Scientist: The target is a Streptomyces protein containing a molybdenum cofactor oxidoreductase dimerisation domain: MASQGLPLLFPRYDVPTDGMKTVPAKNGQRIGLAATGHAGYAPGQLTAAKVSFSYDGGETWHAATTAQQGGRWSATVDHADAAGESVTLRTELADANGTSVVQTVDDAYAVR

The starting nanobody, numbered sequentially along its chain, is: QVQLVESGGGLVQAGGTLKLSCAASGSTSSIRVMAWYRQAPGKQRELVASIRKTGRTNYADSVKGRFTISKDNAENTLYLRMNSLKPEDTAVYYCKARTQVGYDEREYWGQGTQVTVSS

The predicted pose of the binder on its target:
Amino acid sequence: MASQGLPLLFPRYDVPTDGMKTVPAKNGQRIGLAATGHAGYAPGQLTAAKVSFSYDGGETWHAATTAQQGGRWSATVDHADAAGESVTLRTELADANGTSVVQTVDDAYAVR
Amino acid sequence: QVQLVESGGGLVQAGGTLKLSCAASGSTSSIRVMAWYRQAPGKQRELVASIRKTGRTNYADSVKGRFTISKDNAENTLYLRMNSLKPEDTAVYYCKARTQVGYDEREYWGQGTQVTVSS
């Protein structure tokens, strides 16, 4: 008897960084968003995504704009005045099955 | 769960130096960020400085160049070295820790330590 895994989502990020894990200091930087399931759970289609970013380790937050195009989700972050900062990301995702996740990633990338 | 105990506050003359300590105990391996906040009478609590598990720091503009946050991971103790103190630095200083275990985030506060800077 195979058992279904718990309905858990694991966020996946596509950040177009250089070889030093940095992005340019610009507005309009896009980040790809997706999710995978745990131990045999197949996620439903993502129905919601909220992304926030922080330069102070999550003590204060800025909102990113999220969008869905062709079933793919993305977030747009604005870093034009943030050269030299290290970014903490917080991502909230929900799928069509009612499963959701909140994840915070410290030092996800730096801004050059 | 995490307990935080601040110490090192006191009365100091303007231009002086003070070093605050915050001893953390309990599930300290789960701490992601530690920070110092302060609250002057009649004002809202404000962020002074923070330090991430990676060692990266951030400071409020009003304290940059004068205050240094640091952490001793072996002792699980957070520090704030305050140089060139001004009367406007007078406040109760609070230690804060934020933990993360999987997707469960919690924050913990100390009871605070009074810093008074006389002119």

All the complexes here are modelled, and every binding outcome is a prediction, not a measurement.

What would you expect from Y103H, in the binder's CDR3?

Colleague: Tyr103 has no known contacts, since the starting design has no reliable pose. Expect weaker binding. The variant's placement is also uncertain, so contacts offer no explanation.

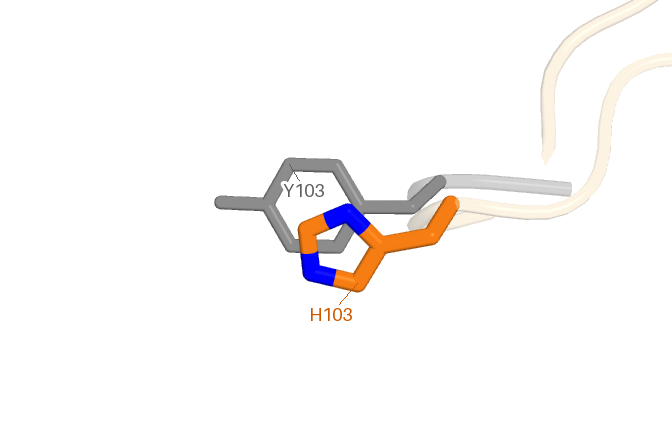
Y103H, with the old binder overlaid on the new pose: old side chains are gray, new ones orange and target residues blue, though none is close enough to draw here. Only one of the repeated predictions is pictured each time, with dashes for its possible hydrogen bonds; the text goes by what most predictions agree on, which may be fewer bonds.

Scientist: Is Q100S, also in CDR3, worse than the running best?

Colleague: Gln100 has no established partner either. No, predicted binding is about equal, and the pose stays unresolved.

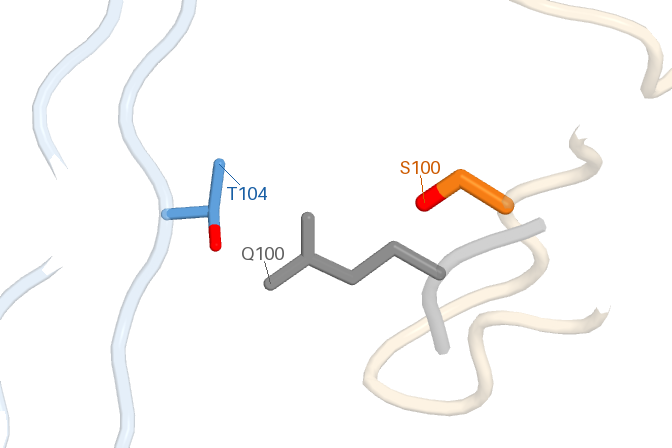
Q100S, with target Thr104.

Scientist: Do R52Y and N58L together, in CDR2, improve the fit?

Colleague: Neither original residue can be placed against the target. No, predicted binding worsens. There is still no dependable pose, and the two effects can't be separated.

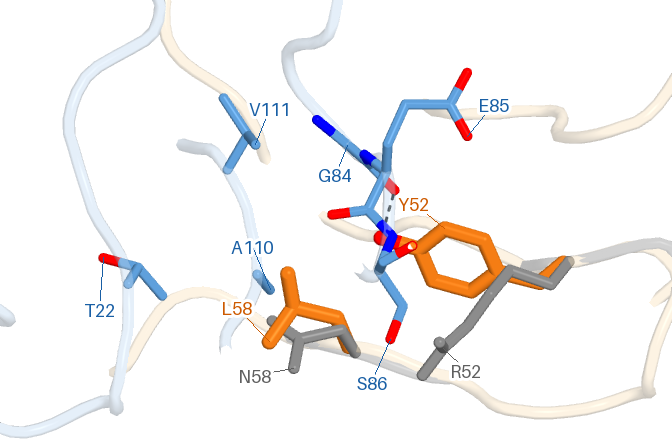
R52Y and N58L, with the old binder overlaid on the new pose and target Thr22, Gly84, Glu85, Ser86, Ala110 and Val111.

Scientist: How does N58H alone fare?

Colleague: Asn58 has no defined contacts. The variant fares better in the predictions and becomes the running best. A pose emerges, with His58 against target Tyr55 and Asp56, hydrogen-bonding to Tyr55's backbone. A ring that both packs and hydrogen-bonds probably suits this polar loop.

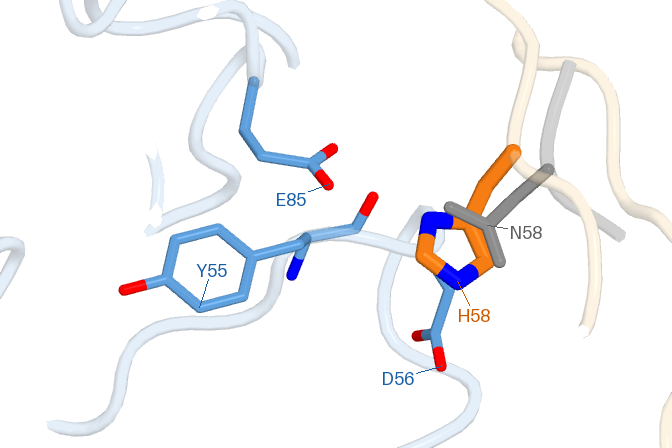
N58H, with target Tyr55, Asp56 and Glu85.

Scientist: Binder Arg56, in CDR2, rests on target Ser86. Does R56P do anything?

Colleague: Not really; it is predicted to be neutral and isn't kept. Pro56 lies against target Ser86 and Asp107, while binder Val33 gains contact with target Gly57. Arginine's charge seems dispensable at this stage.

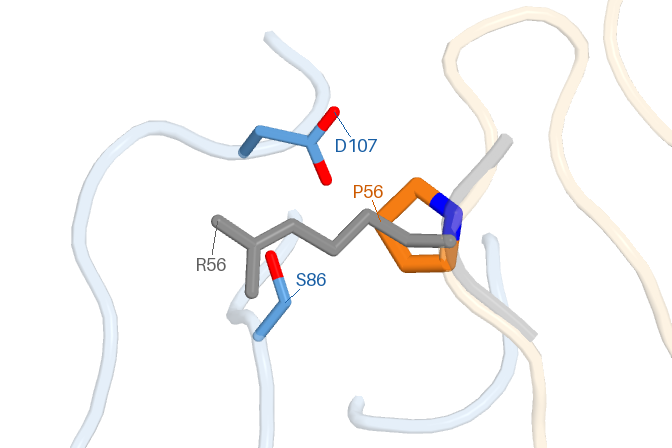
R56P, with target Ser86 and Asp107.

Scientist: Binder Tyr103 packs against target Val101 and Gln103, and binder Glu105 hydrogen-bonds to target Thr104. Can I order Y103D with E105K without losing binding?

Colleague: No, predicted binding drops sharply, and the pose becomes unreliable. Replacing a ring with a charge beside valine could be costly, as could reversing the charge at 105; either may be responsible.

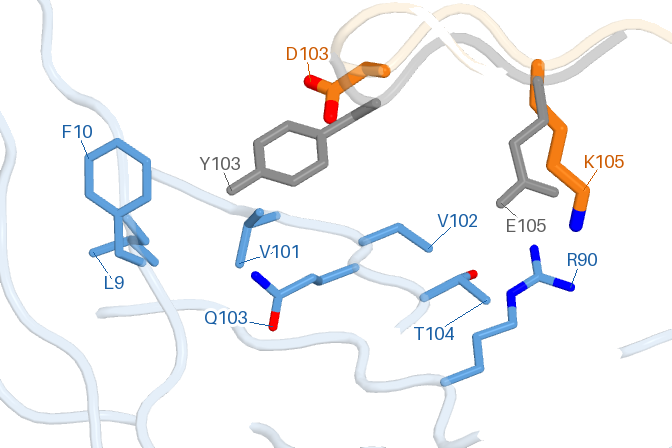
Y103D and E105K overlaid on the earlier pose, with target Leu9, Phe10, Arg90 and Val101 through Thr104.

Scientist: Binder Lys96, at the base of CDR3, packs against target Glu59 and forms a salt bridge with it. What would you expect from K96R?

Colleague: Probably weaker binding. Arg96 keeps the salt bridge but loses the packing, although binder Arg32 gains contact with target Thr104. Shape apparently matters alongside charge, and the broader arginine may fit less snugly.

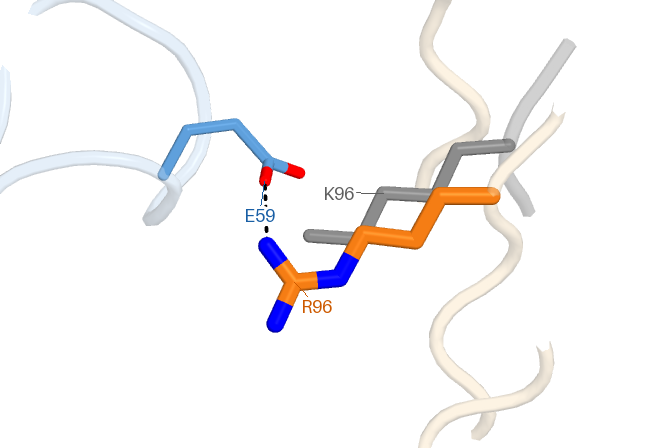
K96R, with target Glu59.

Scientist: Binder Thr54, in CDR2, hydrogen-bonds to target Asp107. Is T54V worse than the running best?

Colleague: Yes, it is predicted to be worse. Valine lacks the hydroxyl and only grazes Asp107. Binder Arg52 loses its hydrogen bond to target Ser86 and its packing against Asp106, while binder Arg98 replaces Arg32 in bonding to target Gly57's backbone. The cost may involve this wider rearrangement.

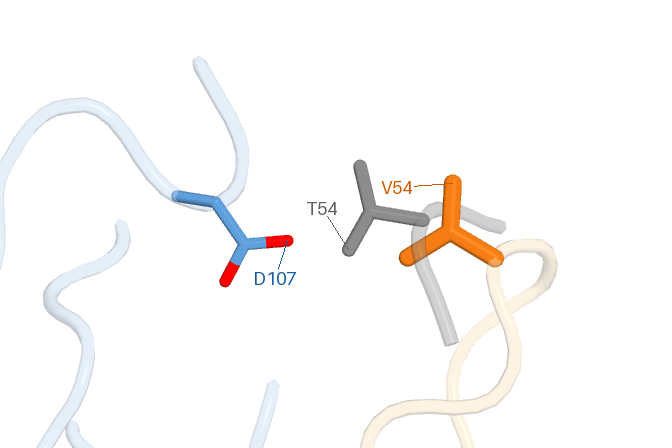
T54V, with target Asp107.

Scientist: In the binder's CDR3, Arg98 brushes target Glu59, and Tyr103 sits against target Val101 and Gln103. Do R98V and Y103R improve complementarity?

Colleague: No, predicted binding is far worse, with no trustworthy pose. The pair removes a positive charge near an acidic loop and puts one where a ring packed. Either could hurt.

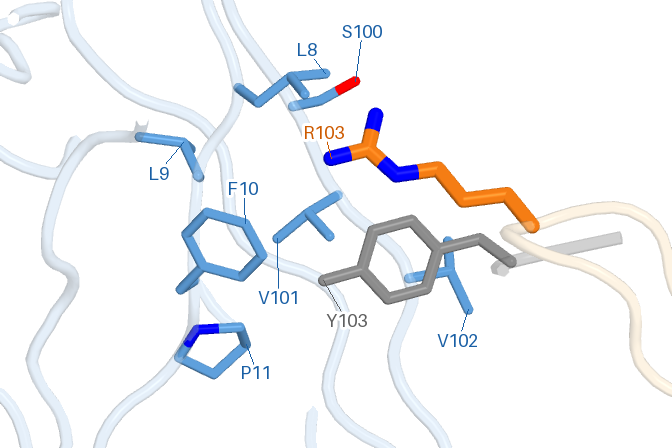
Y103R overlaid on the earlier pose, with target Leu8 through Pro11 and Ser100 through Val102.

Scientist: Binder Arg52 packs against target Gly57 and Asp106, hydrogen-bonds to Ser86's backbone and forms a salt bridge with Asp107. How does R52Y fare alone?

Colleague: Far worse in the predictions, and the model no longer settles on a pose. Tyrosine cannot form that salt bridge, and probably cannot reproduce arginine's hydrogen bonding.

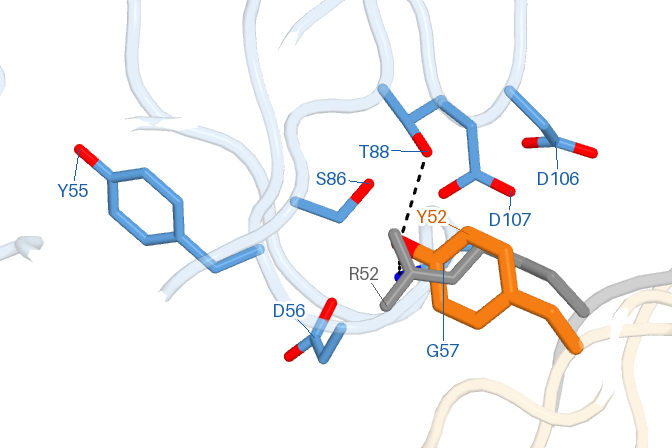
R52Y, with target Tyr55, Asp56, Gly57, Ser86, Thr88, Asp106 and Asp107.

Scientist: Back at binder Thr54, which hydrogen-bonds to target Asp107, does T54Y change anything?

Colleague: Yes, it weakens predicted binding. Tyr54 finds no lasting contact, and binder Arg52 again loses its packing against target Asp106. Taken with valine, this suggests a small polar residue fits best here.

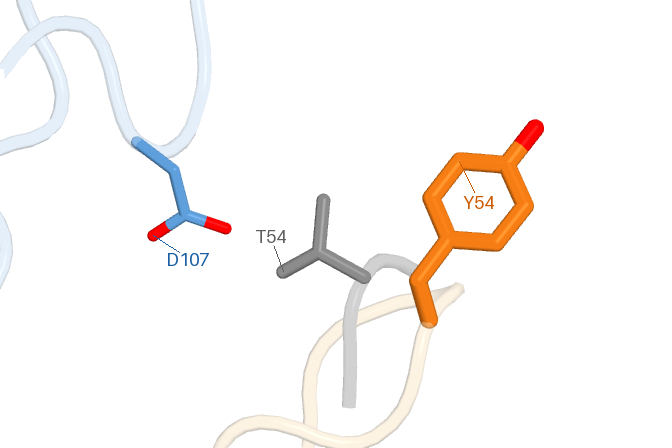
T54Y, with target Asp107.

Scientist: Binder Tyr103 contacts target Val101 and Gln103, while binder Glu107, also in CDR3, has no steady partner. Can I safely order Y103F with E107H?

Colleague: Yes, predicted binding improves greatly, making this the running best. Phe103 keeps both contacts and adds target Phe10; His107 has no steady partner either. Binder Val33 now meets target Gly57 and Glu59, and Arg98 takes over Arg32's bond to Gly57. Binder Thr54 loses its bond to target Asp107, so that bond isn't essential, and Arg52 leaves target Asp106.

Dropping the hydroxyl may suit the hydrophobic patch, and removing glutamate may ease repulsion from an acidic surface, but neither edit is isolated.

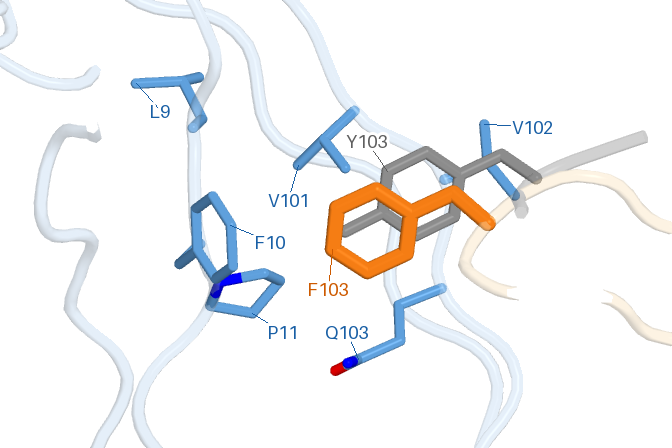
Y103F, with target Leu9 through Pro11 and Val101 through Gln103.

Scientist: Binder Val33, in CDR1, lies against target Gly57 and Glu59. What would you expect from V33T?

Colleague: Expect stronger binding; this becomes the running best. Thr33 keeps both contacts and adds a hydrogen bond to Gly57's backbone. It likely gains by supplying a hydroxyl in nearly the same shape as valine.

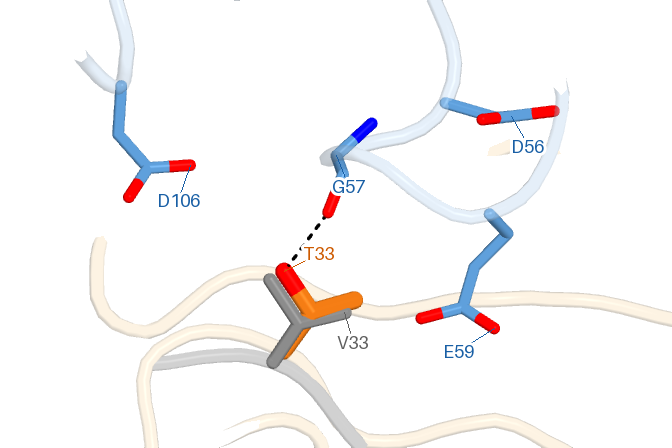
V33T, with target Asp56, Gly57, Glu59 and Asp106.

Scientist: Binder Phe103 now nestles against target Phe10, Pro11, Val101 and Gln103. Is F103P worse than the running best?

Colleague: Yes, predicted binding is far worse. Pro103 makes no stable contact, and binder Arg52 loses its packing against target Ser86. Proline probably cannot fill the patch, and may also distort CDR3.

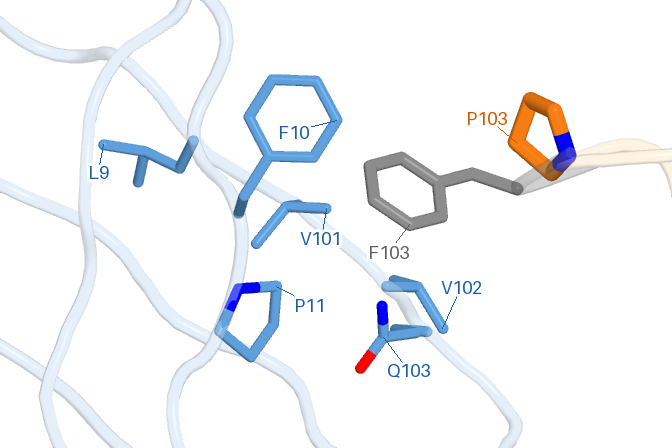
F103P, with target Leu9 through Pro11 and Val101 through Gln103.

Scientist: Binder Glu105 now only skims target Arg90 and Thr104. Does E105I improve the fit?

Colleague: No, predicted binding falls steeply and the pose becomes uncertain. Such slight contacts don't explain that. Glutamate might offer attraction to Arg90 or support the loop's shape.

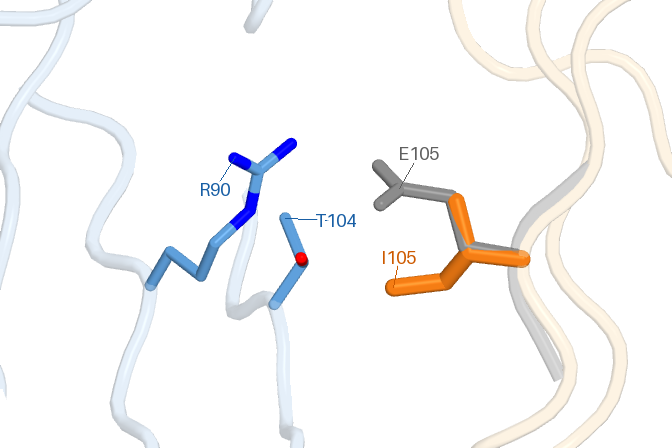
E105I overlaid on the earlier pose, with target Arg90 and Thr104.

Scientist: Binder Arg56 now hydrogen-bonds to target Gly84's backbone and rests on Ser86. How does R56H fare?

Colleague: Worse, by prediction. His56 keeps the Ser86 contact but loses the hydrogen bond, perhaps for lack of reach. That bond was absent when proline replaced arginine, which may explain why that edit was neutral.

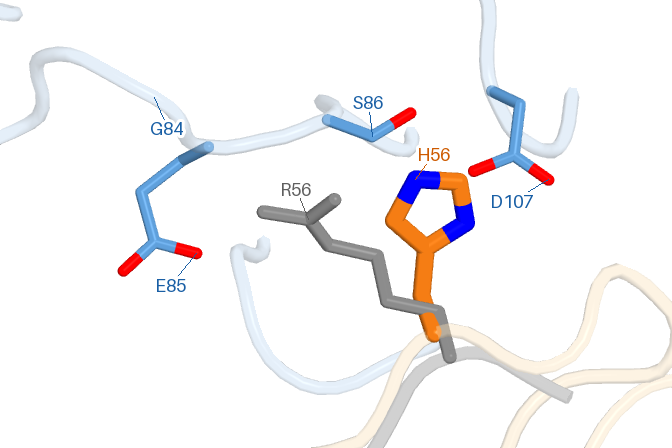
R56H, with target Gly84, Glu85, Ser86 and Asp107.

Scientist: Which design is best overall?

Colleague: The one carrying V33T, N58H, Y103F and E107H. It has a confidently modelled interface and is predicted to bind far better than the start: QVQLVESGGGLVQAGGTLKLSCAASGSTSSIRTMAWYRQAPGKQRELVASIRKTGRTHYADSVKGRFTISKDNAENTLYLRMNSLKPEDTAVYYCKARTQVGFDERHYWGQGTQVTVSS

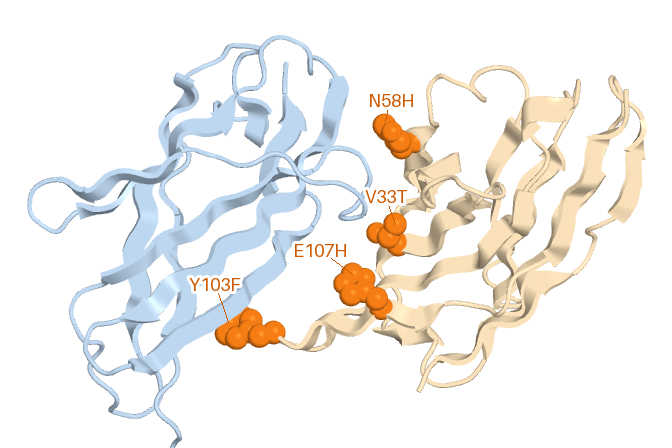
The final complex, with the target pale blue, the binder pale orange and side chains that differ from the start as orange spheres.

Scientist: What does this target want from a binder?

Colleague: The predictions favor positive charges facing its acidic residues: binder Lys96 at target Glu59, Arg52 at Asp107, and Arg32 and Arg98 at Asp106. They favor polar side chains that meet its backbone, notably binder Thr33 at target Gly57 and Arg56 at Gly84, along with His58 packed against Asp56. The binder's Ala35, Tyr37, Leu47 and Ser50 also surround the target's Asp56 to Glu59 loop. At binder position 103, they favor a hydrophobic aromatic ring against target Phe10, Pro11, Val101 and Gln103.

They argue for keeping binder Thr54 and Glu105, and against tyrosine at 52, arginine at 96, histidine at 56, and proline or histidine at 103. Charges at 103 also look unfavorable, though they appear only alongside other edits.